The starting design was a 64-residue helical minibinder set against a GNAT family N-acetyltransferase from Gammaproteobacteria. All structures and binding effects described here were predicted by computation, not measured in a laboratory.

Target sequence: MDIRQINWQQTIPNRHQVLWPNEKPEFCFVDGDETALHFGAFDQQTLVCVASIYVNQEYVNQKYVNGNAARLRKFATLAQYQGMGVGSRMLKFLIEQVKALNTDYFWFDARESALGFYQKFGFVAEGERFYKKDVAYFKMQMRY

Starting design: VDDEEEARRRARNAGAFERMVAREGIPLTDAEATQMMAQMPPDSAFYRGLSKARATVRERARRQ

In silico complex, binder last:
């Protein structure tokens, strides 16, 4: 399996298939994609997992003035590849990438059902439980 | 977010993508565009943009 940087357009089929299969592909575009970093995991020539990193895009808390924040969004593994360690390998790779980007804070919103997975990599839940369409979430973060 | 807001976002994104492809192209190979198009509905702005980008790549290859 090869993990490398990709163009934002290359993420769209995976975002569509995994996150919004009943919407048109244009629904999957994210503001800021043109300047964000995008990564793909390939099984041979098949793109099986995508993830996108946005630096300071949604960091509005002015009290965190000593560094840069990276946000993970649209982390999606094709269903037939889930449970095979692809997500773990991608996440380890992403942690290395964001540390190399002069950031000191890596965060995302995670389903409560997935907290244990992220905690194994050193992420900590921050703040209160919140809901998106009746699914429980926490903000997960890692400081370094 | 309500259905009207989602519809407006969808329409905005479709138009912006098509204009971006016309202005700048997309840095994809023929093979990459072909593979992506096989996974996308043909009646989408994304598919149409990929098709245009691929046509440009093919036109340049014929002139080389």
């Amino acid at each position: 399996m090869d993990i490398r940087q990709i163009n934002w357009q290359q993420t769209i089929p995976n975002r569509h298939q995994v996150l919004w299969p009943n919407e048109k592909p244009e629904f999957c575009f994210v503001d800021g994609d043109e300047t964000a970093l995008h990564f793909g995991a390939f099984d041979q020539q098949t793109l099986v997992c995508v993830a996108s990193i946005y630096v300071n895009q949604e960091y509005v808390n002015q009290k965190y003035v000593n560094g840069n924040a990276a946000r993970l969004r649209k982390f999606a593994t094709l269903a037939q590849y889930q449970g095979m360690g692809v997500g773990s390998r991608m996440l380890k790779f992403l942690i290395e990438q964001v540390k190399a980007l002069n950031t000191d804070y890596f965060w995302f919103d995670a389903r409560e059902s997935a907290l244990g997975f992220y905690q194994k990599f050193g992420f900590v839940a921050e703040g209160e439980r919140f809901y998106k369409k009746d699914v429980a979430y926490f903000k997960m973060q890692m400081r370094y | 977010v309500d259905d009207e807001e989602e519809a407006r976002r969808r329409a905005r994104n479709a138009g912006a993508f098509e204009r971006m492809v016309a202005r700048e192209g997309i840095p994809l190979t023929d093979a990459e565009a072909t593979q992506m198009m096989a996974q996308m509905p043909p009646d989408s702005a994304f598919y149409r943009g990929l098709s245009k980008a691929r046509a440009t790549v093919r036109e340049r290859a014929r002139r080389q």

The binder's first helix lay across target Phe27, with binder Arg10 forming a salt bridge to target Glu23. From the second helix, binder Phe17 met target Trp8 and Phe29. Binder Met40, in a loop, rested against target Pro13, His16 and Pro25, while binder Phe46, in the fourth helix, contacted target Gln9, Ile12, Pro25 and Phe29. Each step mutated the working design, the best binder up to that point.

## Step 1: A7K/M40Y

In terms of predicted binding, A7K/M40Y was a large step backward. Binder Ala7 had made no stable contact, whereas Met40 had covered target Pro13, His16 and Pro25. The variant could not be placed reliably, leaving the cause unclear, and the starting design was retained.

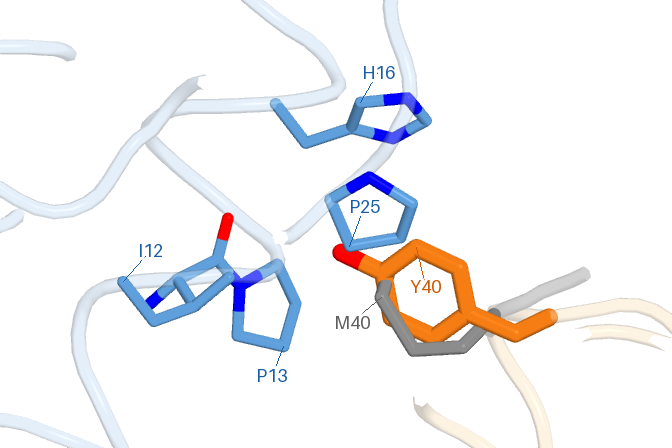
M40Y is shown with the old side chain in gray, the new one in orange, and target Ile12, Pro13, His16 and Pro25 in blue. These views use one predicted model apiece and draw its polar contacts as dashes; the text goes by what most predictions agree on, which may be fewer bonds.

## Step 2: A31E/M40Y

Owing to A31E/M40Y, the modelled complex weakened greatly. The same tyrosine now accompanied a new charge at a third-helix position that had lacked stable contacts. Again no dependable arrangement emerged, and the pair was discarded.

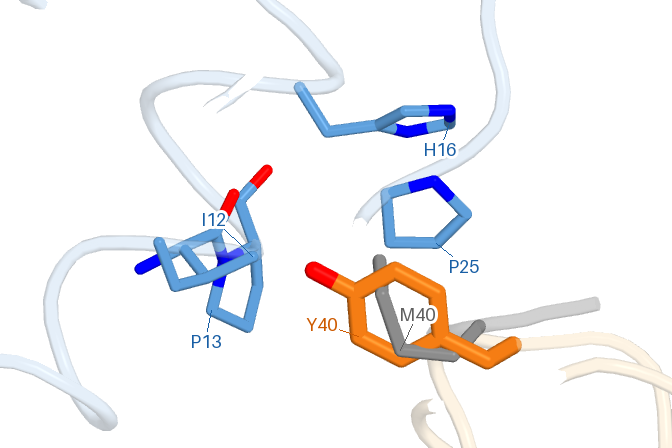
M40Y is overlaid on the earlier pose, beside target Pro13, His16 and Pro25.

## Step 3: G25A/M40Y

The verdict on G25A/M40Y was greatly improved predicted binding, and this became the working design. Binder Tyr40 kept methionine's contacts and added a hydrogen bond to target His16. The binder shifted, its Glu5 and Glu6 gaining salt bridges to target Arg73 and Lys133, respectively. Binder Ala25 made no stable contact but may have steadied the second helix. Given the earlier failures, tyrosine alone could not take the credit.

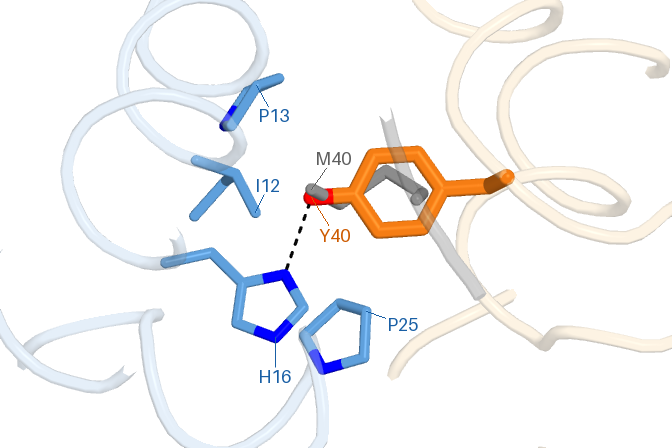
M40Y is shown beside target Ile12, Pro13, His16 and Pro25.

## Step 4: R8Y/V21F

For predicted binding, R8Y/V21F was a major setback and was dropped. Binder Arg8 had paired with target Asp31, and binder Val21 had adjoined target Trp8. No reliable placement remained, perhaps because the salt bridge was removed or phenylalanine crowded the tryptophan.

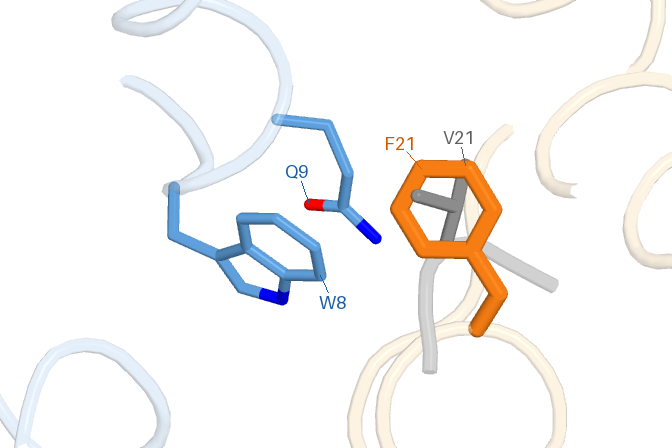
V21F is shown with target Trp8 and Gln9.

## Step 5: I26N/F46Q

With I26N/F46Q, the computed complex became far weaker. Binder Ile26 had contacted target Asn7 and Gln9, and binder Phe46 target Ile12, Pro13 and Pro25. Polar amides probably replaced this hydrophobic packing poorly, although the rejected variant's position was too uncertain to tell.

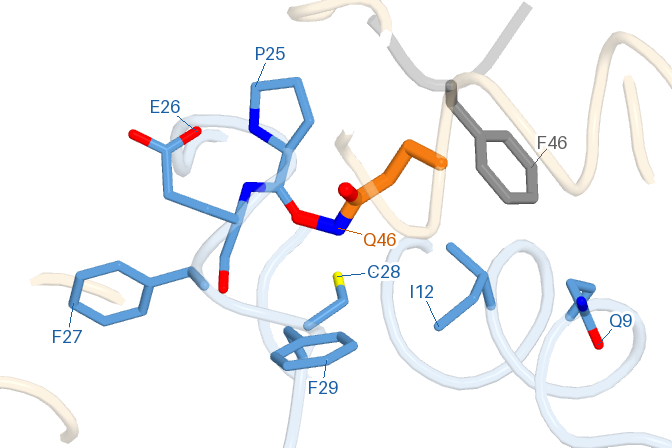
F46Q appears among target residues including Gln9, Ile12, Pro25 and Phe29.

## Step 6: M20E/R23A

The prediction for M20E/R23A was sharply reduced binding, and neither mutation was kept. Binder Met20 had lain against target Trp8 and Phe29, while binder Arg23 had paired with target Glu34. The model gave no trustworthy geometry, but placing a carboxylate against aromatic rings while deleting a salt bridge was plausibly costly.

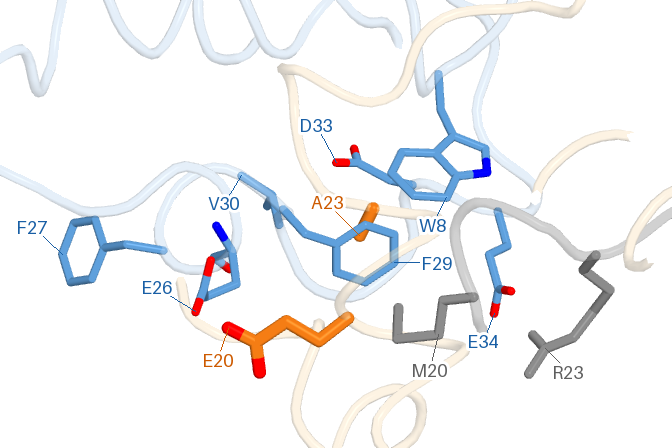
M20E/R23A is overlaid on the earlier pose, near target Trp8, Phe29 and Glu34.

## Step 7: A7K/A33L

In terms of predicted binding, A7K/A33L was an improvement, and both mutations joined the working design. Neither position held a stable target contact before or after, suggesting an indirect effect through the binder's helices. Binder Glu24 gained a hydrogen bond to target Trp8 and binder Ala25 reached target Gln9, although the salt bridge from binder Arg23 to target Glu34 disappeared.

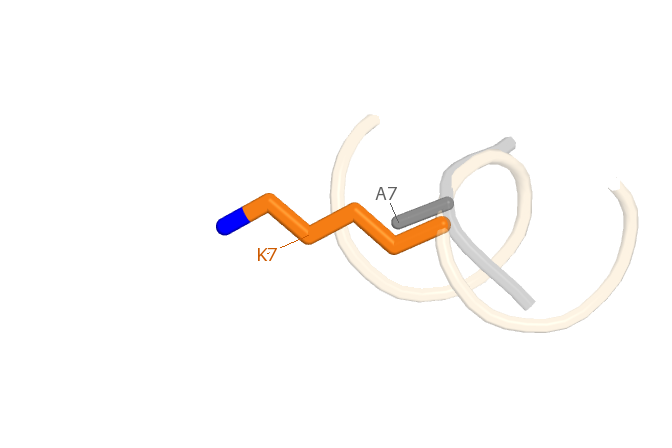
A7K is shown with no target residue near enough to draw.

## Step 8: E6R/Q35K

Owing to E6R/Q35K, the modelled complex weakened markedly, and the pair was set aside. Reversing the charge of binder Glu6 removed its salt bridge to target Lys133. Binder Lys35 turned a glancing contact with target Gln45 into a hydrogen bond to its backbone, apparently too little compensation.

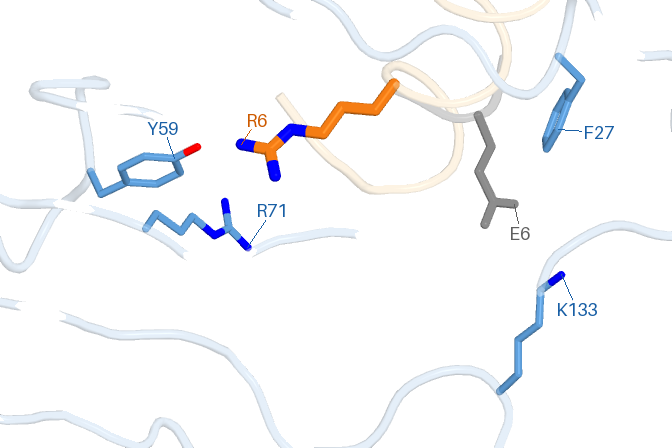
E6R is shown with target Phe27, Tyr59, Arg71 and Lys133.

## Step 9: R9Y/Y40H

The verdict on R9Y/Y40H was much poorer predicted binding. Binder Arg9 had lain against target Trp20 and Phe27, hydrogen-bonding to the latter's backbone, and binder Tyr40 had bonded to target His16. The replacements may have lacked the reach for these bonds, but the discarded variant offered no reliable structure.

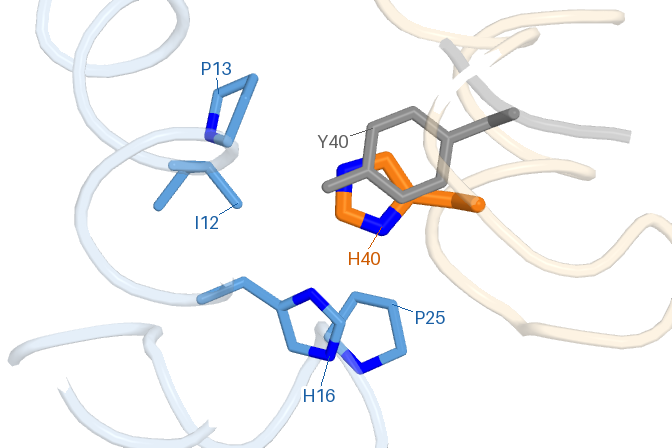
Y40H is shown beside target Pro13, His16 and Pro25.

## Step 10: E24S/Q39G

In computed binding, E24S/Q39G fell far behind the working design. Serine lost binder Glu24's hydrogen bond and packing with target Trp8, presumably being too short, and only grazed target Gln9 as the binder shifted. Glycine removed a marginal contact with target Pro13 and may have loosened the third helix.

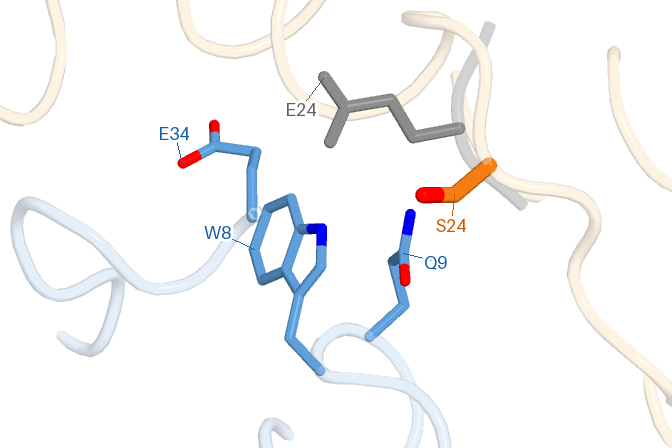
E24S is shown with target Trp8, Gln9 and Glu34.

## Step 11: E5Q/M20Y

E5Q/M20Y greatly weakened the predicted complex and was rejected. Binder Tyr20 retained methionine's partners, target Trp8 and Phe29, but neutral binder Gln5 lost the salt bridge to target Arg73, and the binder moved. Either the missing charge or the added bulk could have been responsible.

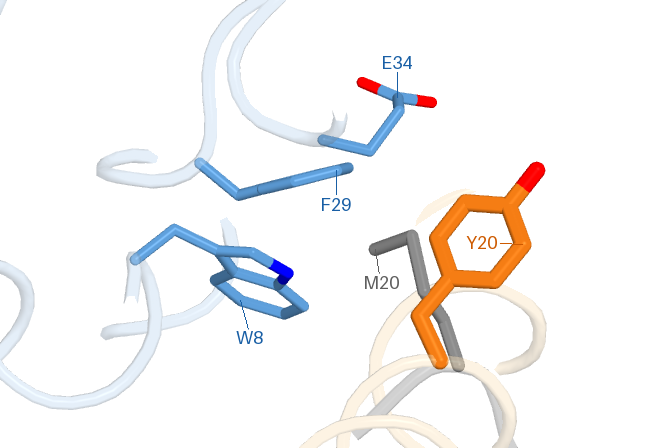
M20Y is shown with target Trp8, Phe29 and Glu34.

## Step 12: D2Y/A25Y

The computed result of D2Y/A25Y was severely reduced binding, so the working design stood. Binder position 2 remained uninvolved. Binder Tyr25 reached beyond alanine's partner, target Gln9, to Trp8 and Phe29, but the binder shifted and its Phe17, Met20 and Val21 all lost target Trp8. The large ring apparently displaced better packing than it supplied.

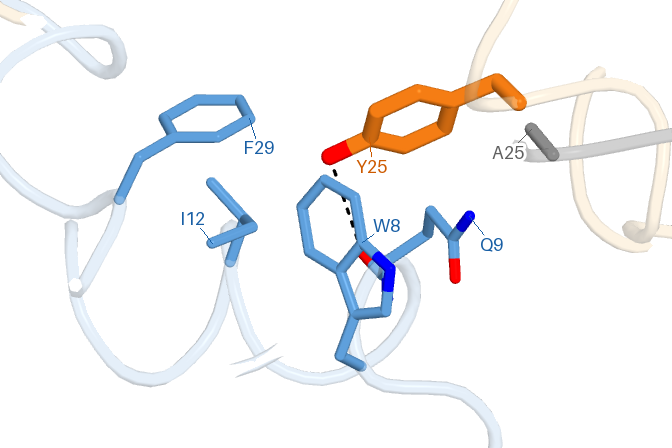
A25Y is shown among target Trp8, Gln9, Ile12 and Phe29.

## Step 13: A25G/Y40M

In terms of predicted binding, A25G/Y40M was a large step backward. This reversion removed binder Ala25's contact with target Gln9 and binder Tyr40's hydrogen bond to target His16. The pose changed and second-helix contacts were lost. Ala25 and Tyr40 were retained, their individual contributions still unresolved.

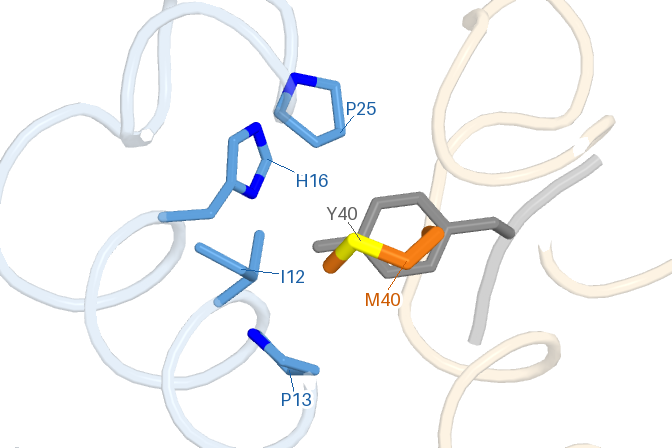
Y40M is shown beside target Pro13, His16 and Pro25.

## Step 14: R9S/V21Q

Owing to R9S/V21Q, the modelled complex weakened drastically, and the pair was dropped. Its geometry was uncertain, but serine probably could not span target Trp20 and Phe27 as binder Arg9 had, and glutamine brought polarity where binder Val21 had met target Trp8.

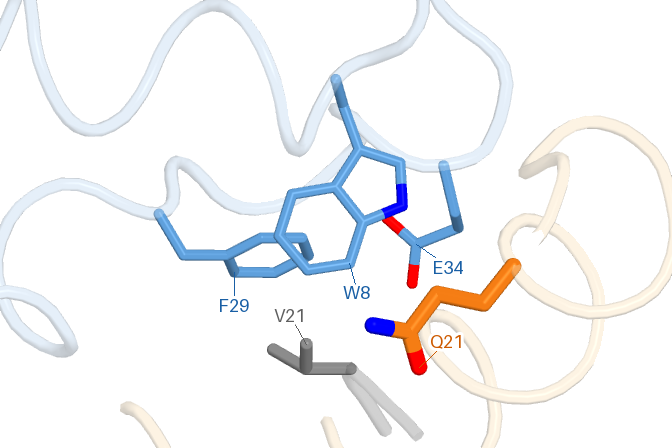
V21Q is overlaid on the earlier pose, near target Trp8, Phe29 and Glu34.

## Step 15: R10M/E24I

The verdict on R10M/E24I was far weaker predicted binding, and it was not kept. Binder Met10 lost arginine's salt bridge to target Glu23 and its contact with target Phe27. Binder Ile24, whose side chain cannot hydrogen-bond, lost target Trp8 and merely brushed target Gln9. Both losses may have mattered.

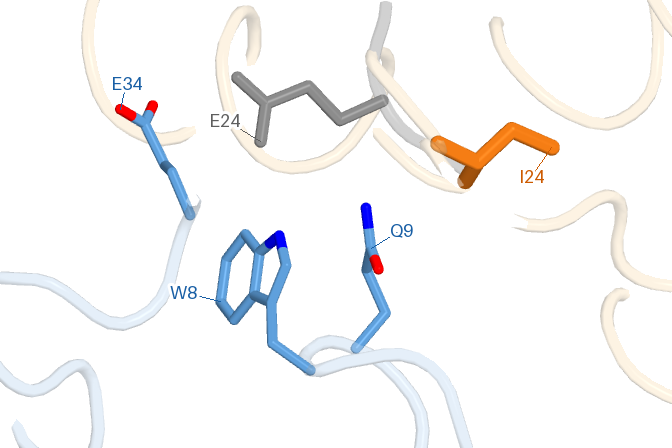
E24I is shown with target Trp8, Gln9 and Glu34.

## Step 16: F17I/E32I

In modelled binding, F17I/E32I was much worse than the working design. Binder Phe17 had spanned target Trp8, Pro25, Glu26 and Phe29, whereas binder Glu32 had scarcely reached target Gln10. Losing the ring seemed the likelier cause, though the variant could not be positioned reliably.

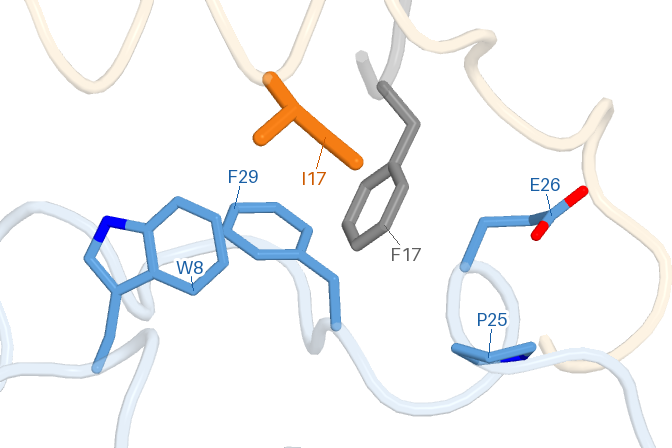
F17I is overlaid on the earlier pose, among target Trp8, Pro25, Glu26 and Phe29.

## Step 17: P27G/Y40S

With P27G/Y40S, the predicted complex weakened, and the pair was set aside. Binder Gly27 lost proline's faint contact with target Asn7, and binder Ser40 kept only a trace of tyrosine's contacts, at target Pro13. The binder shifted, bringing its Pro41 against target His16 and Pro25, which perhaps cushioned the loss.

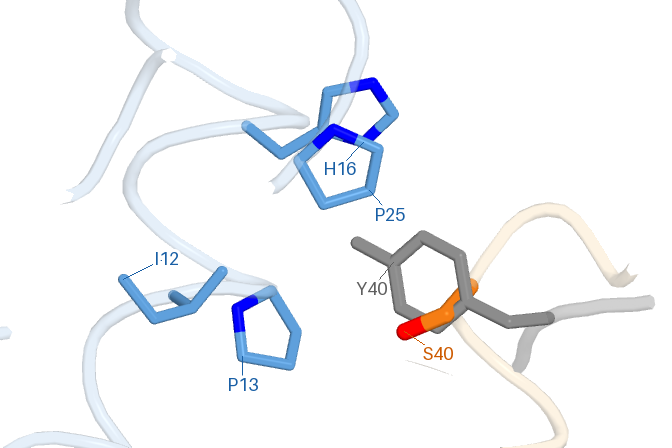
Y40S is shown beside target Pro13, His16 and Pro25.

## Step 18: D2N/E32D

The prediction for D2N/E32D was greatly reduced binding, with no dependable placement. Binder Asp2 had lacked stable contacts and binder Glu32 had only skimmed target Gln10, so the contacts did not explain the cost of these conservative mutations.

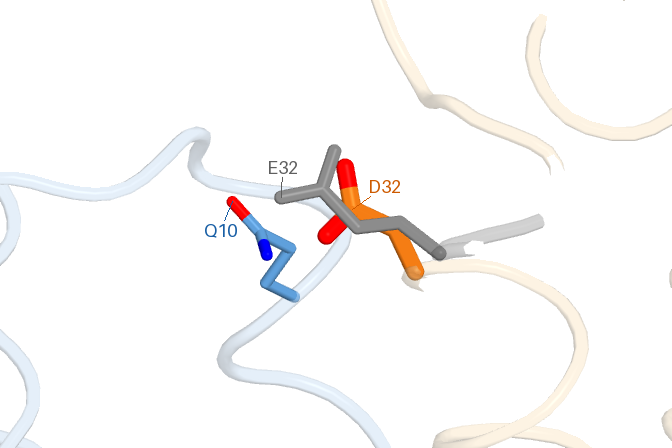
E32D is shown with target Gln10.

## The resulting design

The best design was that of step 7, carrying A7K/G25A/A33L/M40Y. It was predicted to bind far better than the start, through a confidently modelled interface.

Final design: VDDEEEKRRRARNAGAFERMVAREAIPLTDAELTQMMAQYPPDSAFYRGLSKARATVRERARRQ

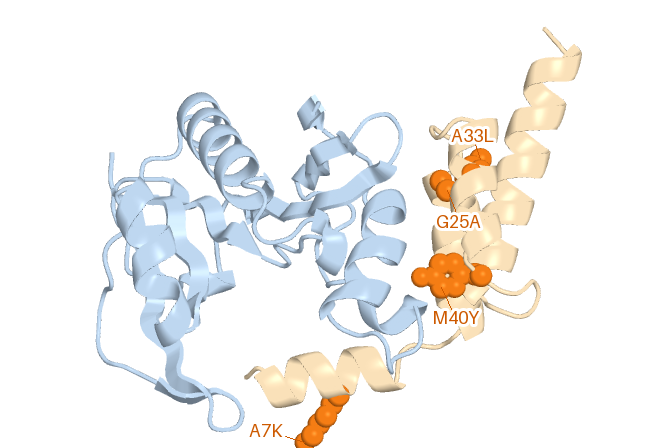
The final complex is shown with the target in pale blue, the binder in pale orange, and side chains differing from the start as orange spheres.

Because mutations came in pairs, preferences at single positions remained inferences. Along the binder's first helix and the following loop, the predictions favored complementary charges: Glu5 for target Arg73, Glu6 for target Lys133, Arg8 and Arg12 for target Asp31, and Arg10 for target Glu23. Binder Arg9 supplied a long, hydrogen-bonding side chain across target Trp20 and Phe27.

Around target Trp8 and Phe29, they favored aromatic Phe17 and nonpolar Met20 and Val21 on the binder, together with hydrogen-bonding Glu24 and small Ala25. The target's Pro13 and Pro25 surface suited the rings of binder Phe46 and Tyr40, the latter also bonding to target His16 and favored in combination with Ala25. The predictions disfavored variants that removed or reversed paired charges, made hydrophobic contacts polar, shrank the aromatic anchors, or added bulk beside target Trp8.